Fitting a nanobody to a helical face of a cellobiose-specific IIA protein

The side of a helix is a chemically demanding thing to bind. Its backbone hydrogen bonds are mostly satisfied internally, so a partner has to work largely with side chains. At this site, on the cellobiose-specific IIA component of the Enterococcus phosphotransferase system, those side chains are a mixture: aspartate, serines and histidines lie among leucines, methionine and aromatic rings. A binder has to cover the greasy parts without burying a polar group that has no partner.

The target sequence: MENKLVEEDWIIGLILQGGSARSLAMQAIDQASIGQYQQSEALMSQAHEALSIAHDYHSLLTHETIEEAVLPTPLLLMHGQDHLMSAITTIDMADRMILLYRRLDKGGI

The starting binder, a 122-residue nanobody: QVQLQESGGGLVQAGGSLRLSCAVSGSTSGIIVMGWYRQAPGKQREFVASITRHGILAYRDSVKGRFTISRDNAKNTVYLQMNSLKPEDTAVYYCNAYKYIGSNPFEYDTYWGQGTQVTVSS

Predicted structure:
Amino acid sequence: MENKLVEEDWIIGLILQGGSARSLAMQAIDQASIGQYQQSEALMSQAHEALSIAHDYHSLLTHETIEEAVLPTPLLLMHGQDHLMSAITTIDMADRMILLYRRLDKGGI
Amino acid sequence: QVQLQESGGGLVQAGGSLRLSCAVSGSTSGIIVMGWYRQAPGKQREFVASITRHGILAYRDSVKGRFTISRDNAKNTVYLQMNSLKPEDTAVYYCNAYKYIGSNPFEYDTYWGQGTQVTVSS
Repeated sequence: MENKLVEEDWIIGLILQGGSARSLAMQAIDQASIGQYQQSEALMSQAHEALSIAHDYHSLLTHETIEEAVLPTPLLLMHGQDHLMSAITTIDMADRMILLYRRLDKGGI
Repeated sequence: QVQLQESGGGLVQAGGSLRLSCAVSGSTSGIIVMGWYRQAPGKQREFVASITRHGILAYRDSVKGRFTISRDNAKNTVYLQMNSLKPEDTAVYYCNAYKYIGSNPFEYDTYWGQGTQVTVSS
């Protein structure tokens, strides 16, 4: 019984860490928008760490370690993967927006 | 390229212990999970244990409490400590690694070692 729920715990971990990564990246943009680049960089570092942990959970679900387990419902797995992809995209765009804010500040030298 | 080299297999009496090692070399950046599989003659390869880069562990139910997976990042080596060995643990044990190719979680490679024989006699 408990073993059949392990994959759901991995999906929950994926969702939570993906959501955290996205939230931290959005906060990093907000800090860059007010010139707080040191805090923005710290938040992006935390966002990348959360994303890295989300990838760990995803790898357990998709790597050969799950071949012997009862897979969760397709909808719950798809929801977890959507959170991961959203976090990846948000982090990529946040990097570009922070660079833009830095260039706007340097252009006002 | 990732290269995996297993060692530590051998012949042991039931109730005994062995420690398998898997040395990792090559392009190791991007490896997110490593683990052990085993295959007995005429049987399908089966999962034994895994460890992610952040230390999340997974075990096959039949080995929980007897086997311990661990990693030494300084040595790029993954270990499988096998205690209370049983004849049914007899198999070729393979180290494997899962590596993302880029940032896309659907683009990955898997790598396998050549295997090390573990034989448990009654």

Residues are numbered sequentially along each chain, without an antibody numbering scheme. Every structure and outcome here is computed, and none has been checked by experiment. The starting design, which is the first running best, has no reliably modelled position on the target.

1. What does H54N do in the binder's CDR2? With the starting design unplaced, H54 has no contacts to report. Predicted binding is about unchanged, and the start remains the running best. The variant does settle into a defined position, however. Binder N54 hydrogen bonds to target S52, including its backbone, and to target D56, which it also rests against and reaches with its own backbone. A small amide that can both donate and accept hydrogen bonds plausibly suits this polar spot, though that brings no overall gain here.

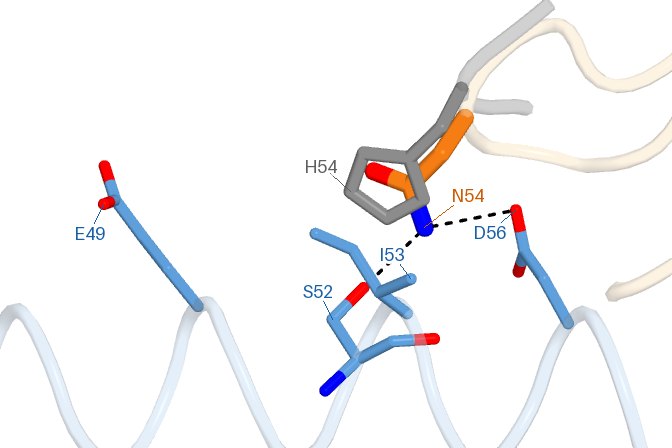
H54N beside target E49, S52, I53 and D56, with the old side chain in gray, the new one in orange and the target's residues in blue. In every panel, a dashed line is a polar contact in that particular model; the text follows the consensus of the predictions, so the two can differ.

2. How does an aromatic ring fare two positions along, with I56Y? The binder's I56 likewise has no assignable partners in the start. The modelled interaction is neither stronger nor weaker, and the mutation is dropped. This variant cannot be placed reliably either, so the tie says little about how tyrosine would fit.

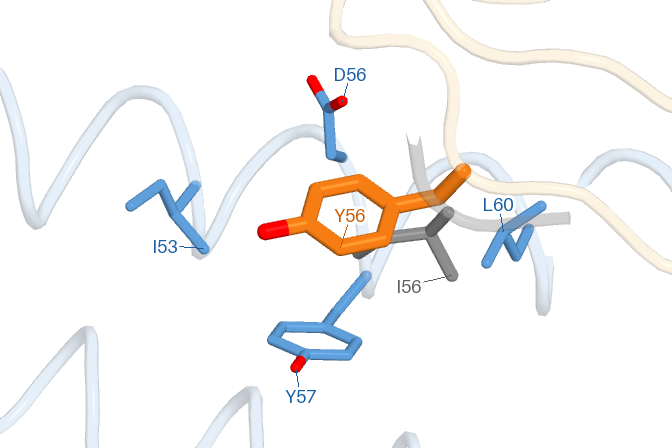
I56Y with target I53, D56, Y57 and L60.

3. And what about I56L? This keeps the size of the binder's isoleucine, whose contacts are still undefined, and moves its branch one carbon outward. The mutation is predicted to impair binding, so the start stays. Side-chain shape may matter here, but with neither design convincingly docked, no contact explains the difference.

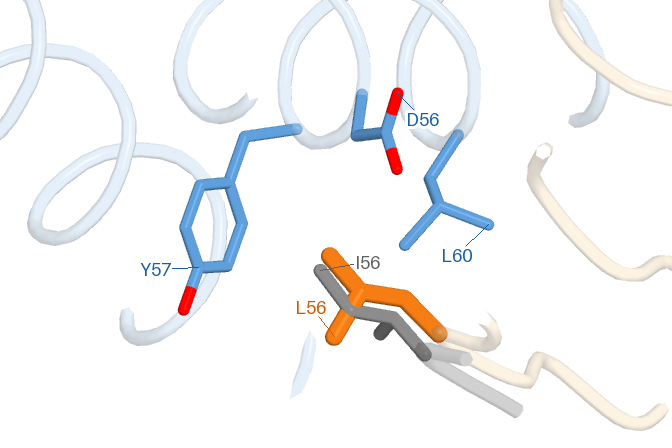
I56L next to target D56, Y57 and L60.

4. What happens with H54N+Y100T? This pairs the CDR2 asparagine with a smaller residue in CDR3, and neither original side chain has known contacts. Predicted binding is improved, and the variant becomes the running best. Binder N54 makes the same hydrogen bonds to target S52 and D56 as before, while binder T100 only grazes target H55. Since H54N alone was neutral, Y100T appears to make the difference, at least alongside N54. With so little new contact, the benefit may come from removing a bulky ring.

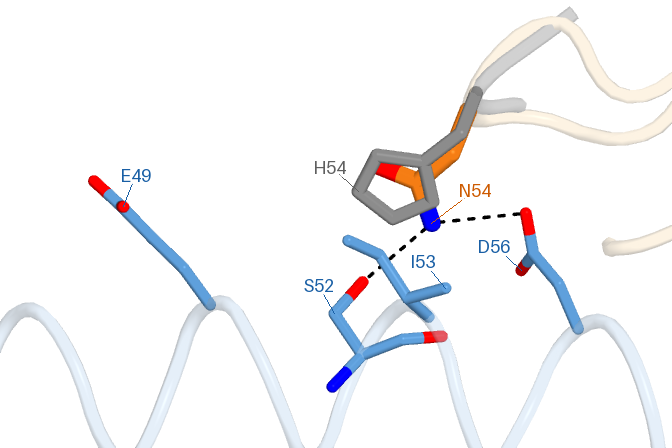
H54N, one mutation of the pair, with target E49, S52, I53 and D56.

5. How does the interface respond to T52S+F106W? In CDR2, binder T52 hydrogen bonds to target D56 and lies against both D56 and L60. In CDR3, binder F106 sits on target Q81 and M85. The modelled interaction gets much weaker, and the pair is discarded. The variant has no dependable placement. Serine lacks a methyl group that may help with packing, and tryptophan may be too large for its spot, but either mutation or both could be responsible.

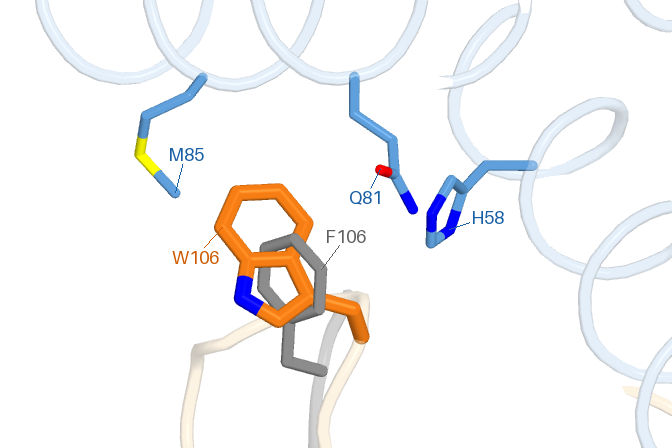
F106W with target H58, Q81 and M85.

6. What does T52E do by itself? It puts a longer, acidic side chain where the binder's threonine meets target D56 and L60. Predicted binding is sharply reduced, the docked arrangement is lost, and T52 stays. A likely reason is that glutamate replaces a hydrogen bond donor with a negative charge right beside the target's aspartate.

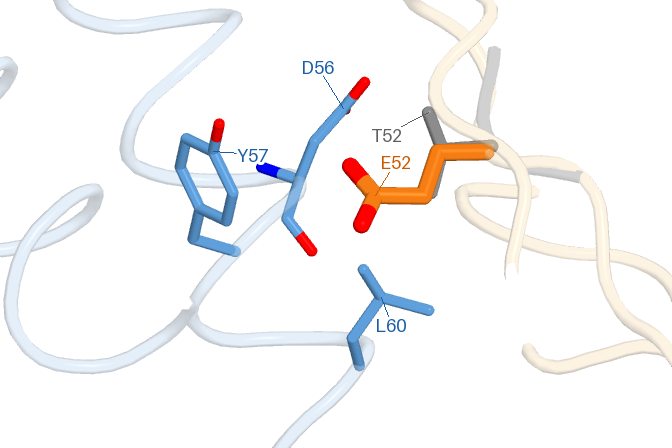
T52E laid onto the earlier design's pose, with target D56, Y57 and L60.

7. How much does one carbon matter in I56V? In the running best, binder I56 nestles against target Y57 and L60. Shortening it is predicted to impair binding severely, and it is not kept. The model no longer settles on a position for the nanobody. Valine probably falls short of this hydrophobic patch. Together with the leucine result, that suggests both the reach and the branching of isoleucine count.

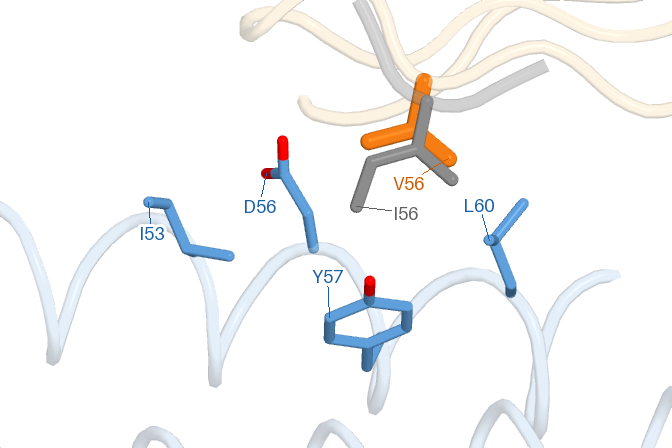
I56V among target I53, D56, Y57 and L60.

8. What follows from R53G? The arginine, in the binder's CDR2, forms a salt bridge with target D56. Predicted binding is greatly reduced, so R53 remains. No trustworthy complex emerges for the variant. Glycine removes the positive partner for the aspartate and may also loosen the loop that carries binder T52 and N54.

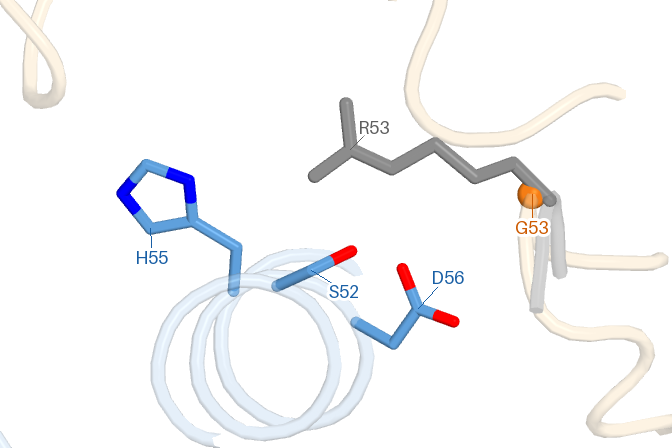
R53G near target S52, H55 and D56.

9. What does I32V do in CDR1? Binder I32 touches target H55, D56 and S59. The mutation is predicted to improve binding and joins H54N and Y100T in the running best. Binder V32 keeps the contacts with target D56 and S59 and gives up the one with H55. A lost contact does not itself explain a gain, though the shorter side chain may sit more comfortably against this polar stretch.

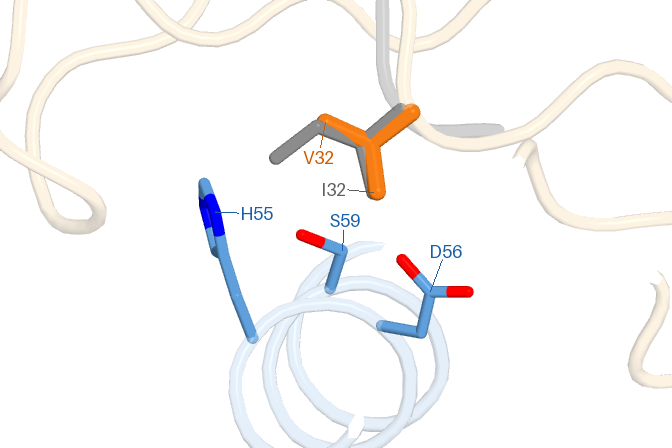
I32V facing target H55, D56 and S59.

10. How does I56T+Y59F fare? Both mutations are in the binder's CDR2, where I56 covers target Y57 and L60, and Y59 has no consistent contact with the target. The modelled interaction becomes far weaker, and neither is carried forward. The variant cannot be docked with confidence. A short, polar threonine would be a poor match for the hydrophobic patch, in line with the valine result, but Y59F may contribute too.

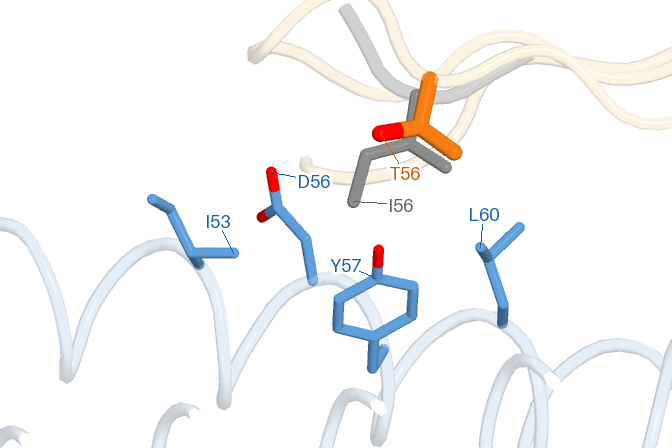
I56T with target I53, D56, Y57 and L60.

11. What about a positive charge beside the aspartate, with N54K? Binder N54 currently hydrogen bonds to target S52 and D56. Predicted binding is heavily reduced, the nanobody loses its defined position, and asparagine stays. Lysine could in principle pair with target D56, but it is long and flexible, and its side chain only donates hydrogen bonds. The spot seems to favor a compact amide over charge alone.

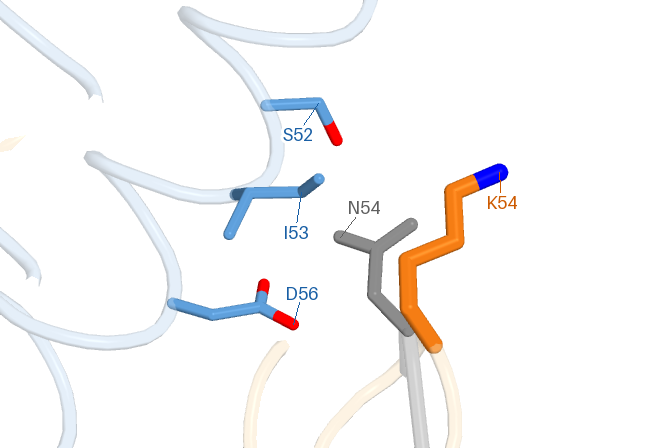
N54K laid onto the earlier design's pose, with target S52, I53 and D56.

12. What is the effect of removing a hydroxyl with Y108F? In CDR3, binder Y108 leans on target T62 and I66. Predicted binding is essentially unchanged, and the running best keeps its tyrosine. Binder F108 touches the same two target residues, which suggests that the ring supplies the contact and the hydroxyl adds little.

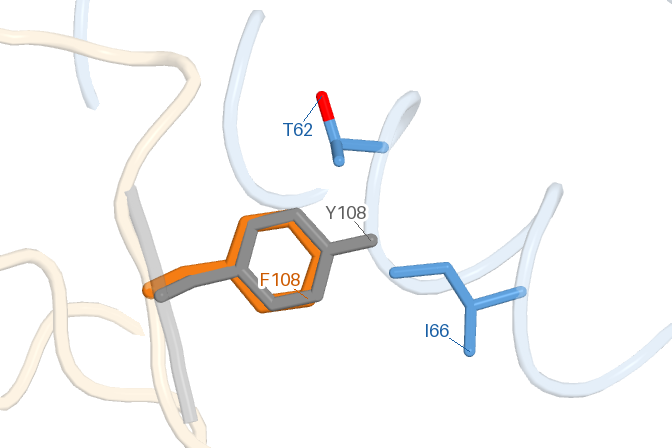
Y108F alongside target T62 and I66.

13. How does T100L compare? Binder T100 now rests against target H55. The modelled interaction is about as strong as before, so threonine is retained. Binder L100 also meets target H55. Elsewhere, binder Y98 gains a hydrogen bond to target T62, binder R53 loses one to target H55, and binder Y108 comes away from target T62 and I66. These shifts may roughly cancel. Position 100 appears to accept either a polar or a greasy side chain smaller than the original tyrosine.

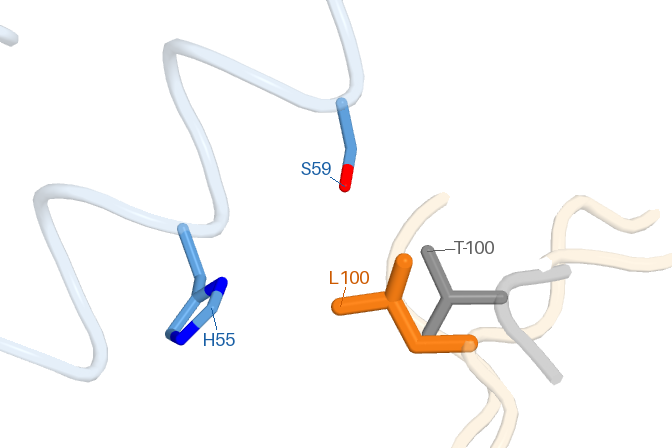
T100L with target H55 and S59.

14. What does A58N bring to CDR2? Binder A58 touches target W10, near the start of the target chain. Predicted binding is improved, and the variant becomes the running best. Binder N58 has the same partner and makes no new hydrogen bond to the target, so the contacts leave the gain unexplained. One possibility is that the larger, flat amide covers more of the tryptophan ring than a methyl group can.

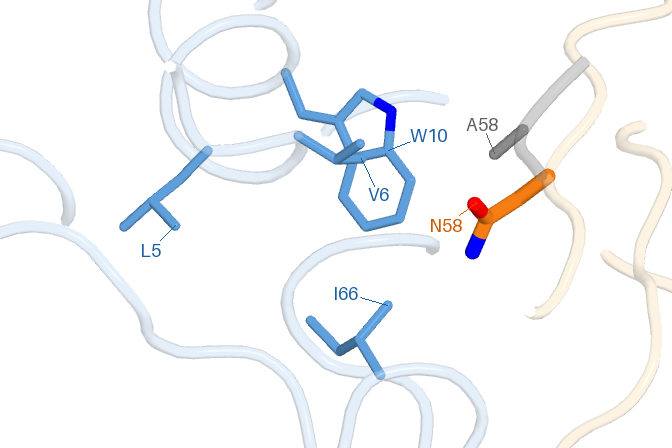
A58N near target L5, V6, W10 and I66.

15. What comes of N58D+F106G? Binder N58 lies on target W10, while binder F106 contacts target H58, Q81 and M85. The pair is predicted to impair binding drastically and is set aside. The modelled complex is no longer reliable. Glycine removes a whole ring from the interface, and aspartate brings a negative charge to an acidic stretch of the target. Both are plausible costs, and this variant cannot separate them.

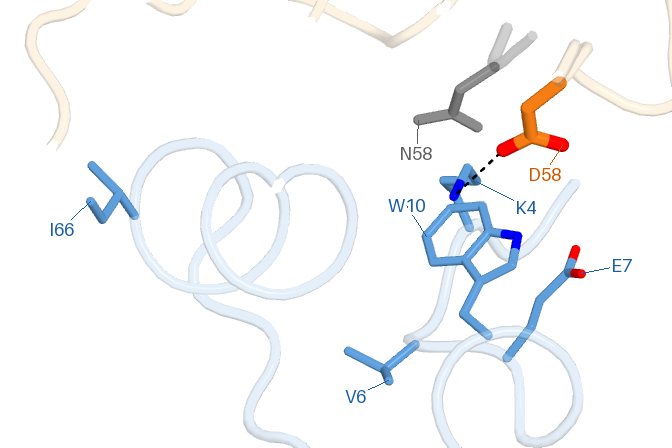
N58D with target K4, V6, E7, W10 and I66.

16. How does an extra carbon in CDR1 play out, with V33I? Binder V33 sits against target S59 and L60. The modelled interaction gets weaker, and valine stays. Binder I33 keeps both contacts and adds target H63. The binder also gains a salt bridge from its R60 to target E67, and hydrogen bonds from its Y98 to the backbone of target T62 and from its Y108 to target H58. However, binder V32 loses touch with target D56. The larger side chain may nudge the nanobody out of its best fit, although the contacts alone do not account for the decline.

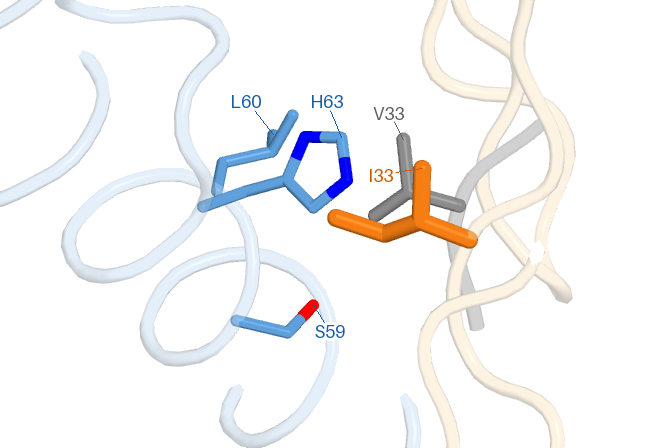
V33I with target S59, L60 and H63.

The best design overall is variant 14, which carries I32V+H54N+A58N+Y100T. Its predicted binding is far better than that of the start, and its modelled interface is moderately confident.

Its sequence: QVQLQESGGGLVQAGGSLRLSCAVSGSTSGIVVMGWYRQAPGKQREFVASITRNGILNYRDSVKGRFTISRDNAKNTVYLQMNSLKPEDTAVYYCNAYKTIGSNPFEYDTYWGQGTQVTVSS

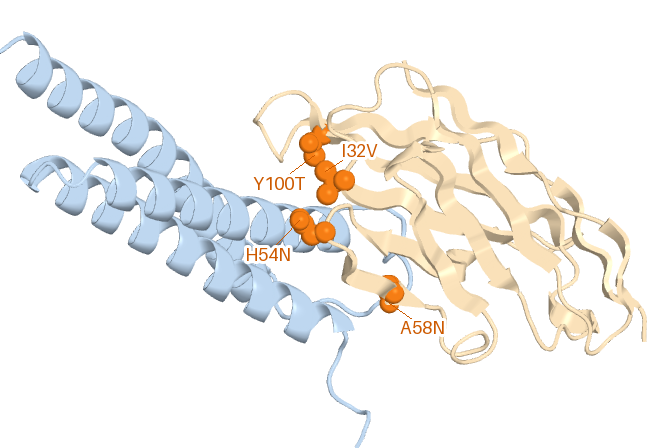
The whole final complex, with the target in pale blue, the binder in pale orange and the side chains that differ from the start as orange spheres.

So what does this target want? Above all, the predictions favor a cluster of partners for target D56: a hydrogen-bonding threonine at binder position 52, a positive arginine at 53 and a compact asparagine at 54. Binder R53 also hydrogen bonds to target H55, and N54 to target S52. Around this polar center, the predictions favor closely sized side chains: isoleucine at binder position 56 against target Y57 and L60, valines at 32 and 33 along target D56, S59 and L60, and asparagine at 58 against target W10.

CDR3 extends the modelled interface. Binder F106 covers target H58, Q81 and M85, and binder P105 meets target L84 and I88. Binder Y98 lies along target S59, T62 and H63, and binder N96 hydrogen bonds to that same H63. None of these four was mutated alone, so their individual importance is uncertain. There is some latitude at binder position 100, which takes threonine or leucine, and at 108, which takes tyrosine or phenylalanine.

The predictions argue against an acid at binder position 52, glycine at 53, lysine at 54, a shorter or differently branched side chain at 56, and isoleucine at 32 or 33. They also caution against chasing extra contacts, since a closer match in size and shape appears to count for more on this surface.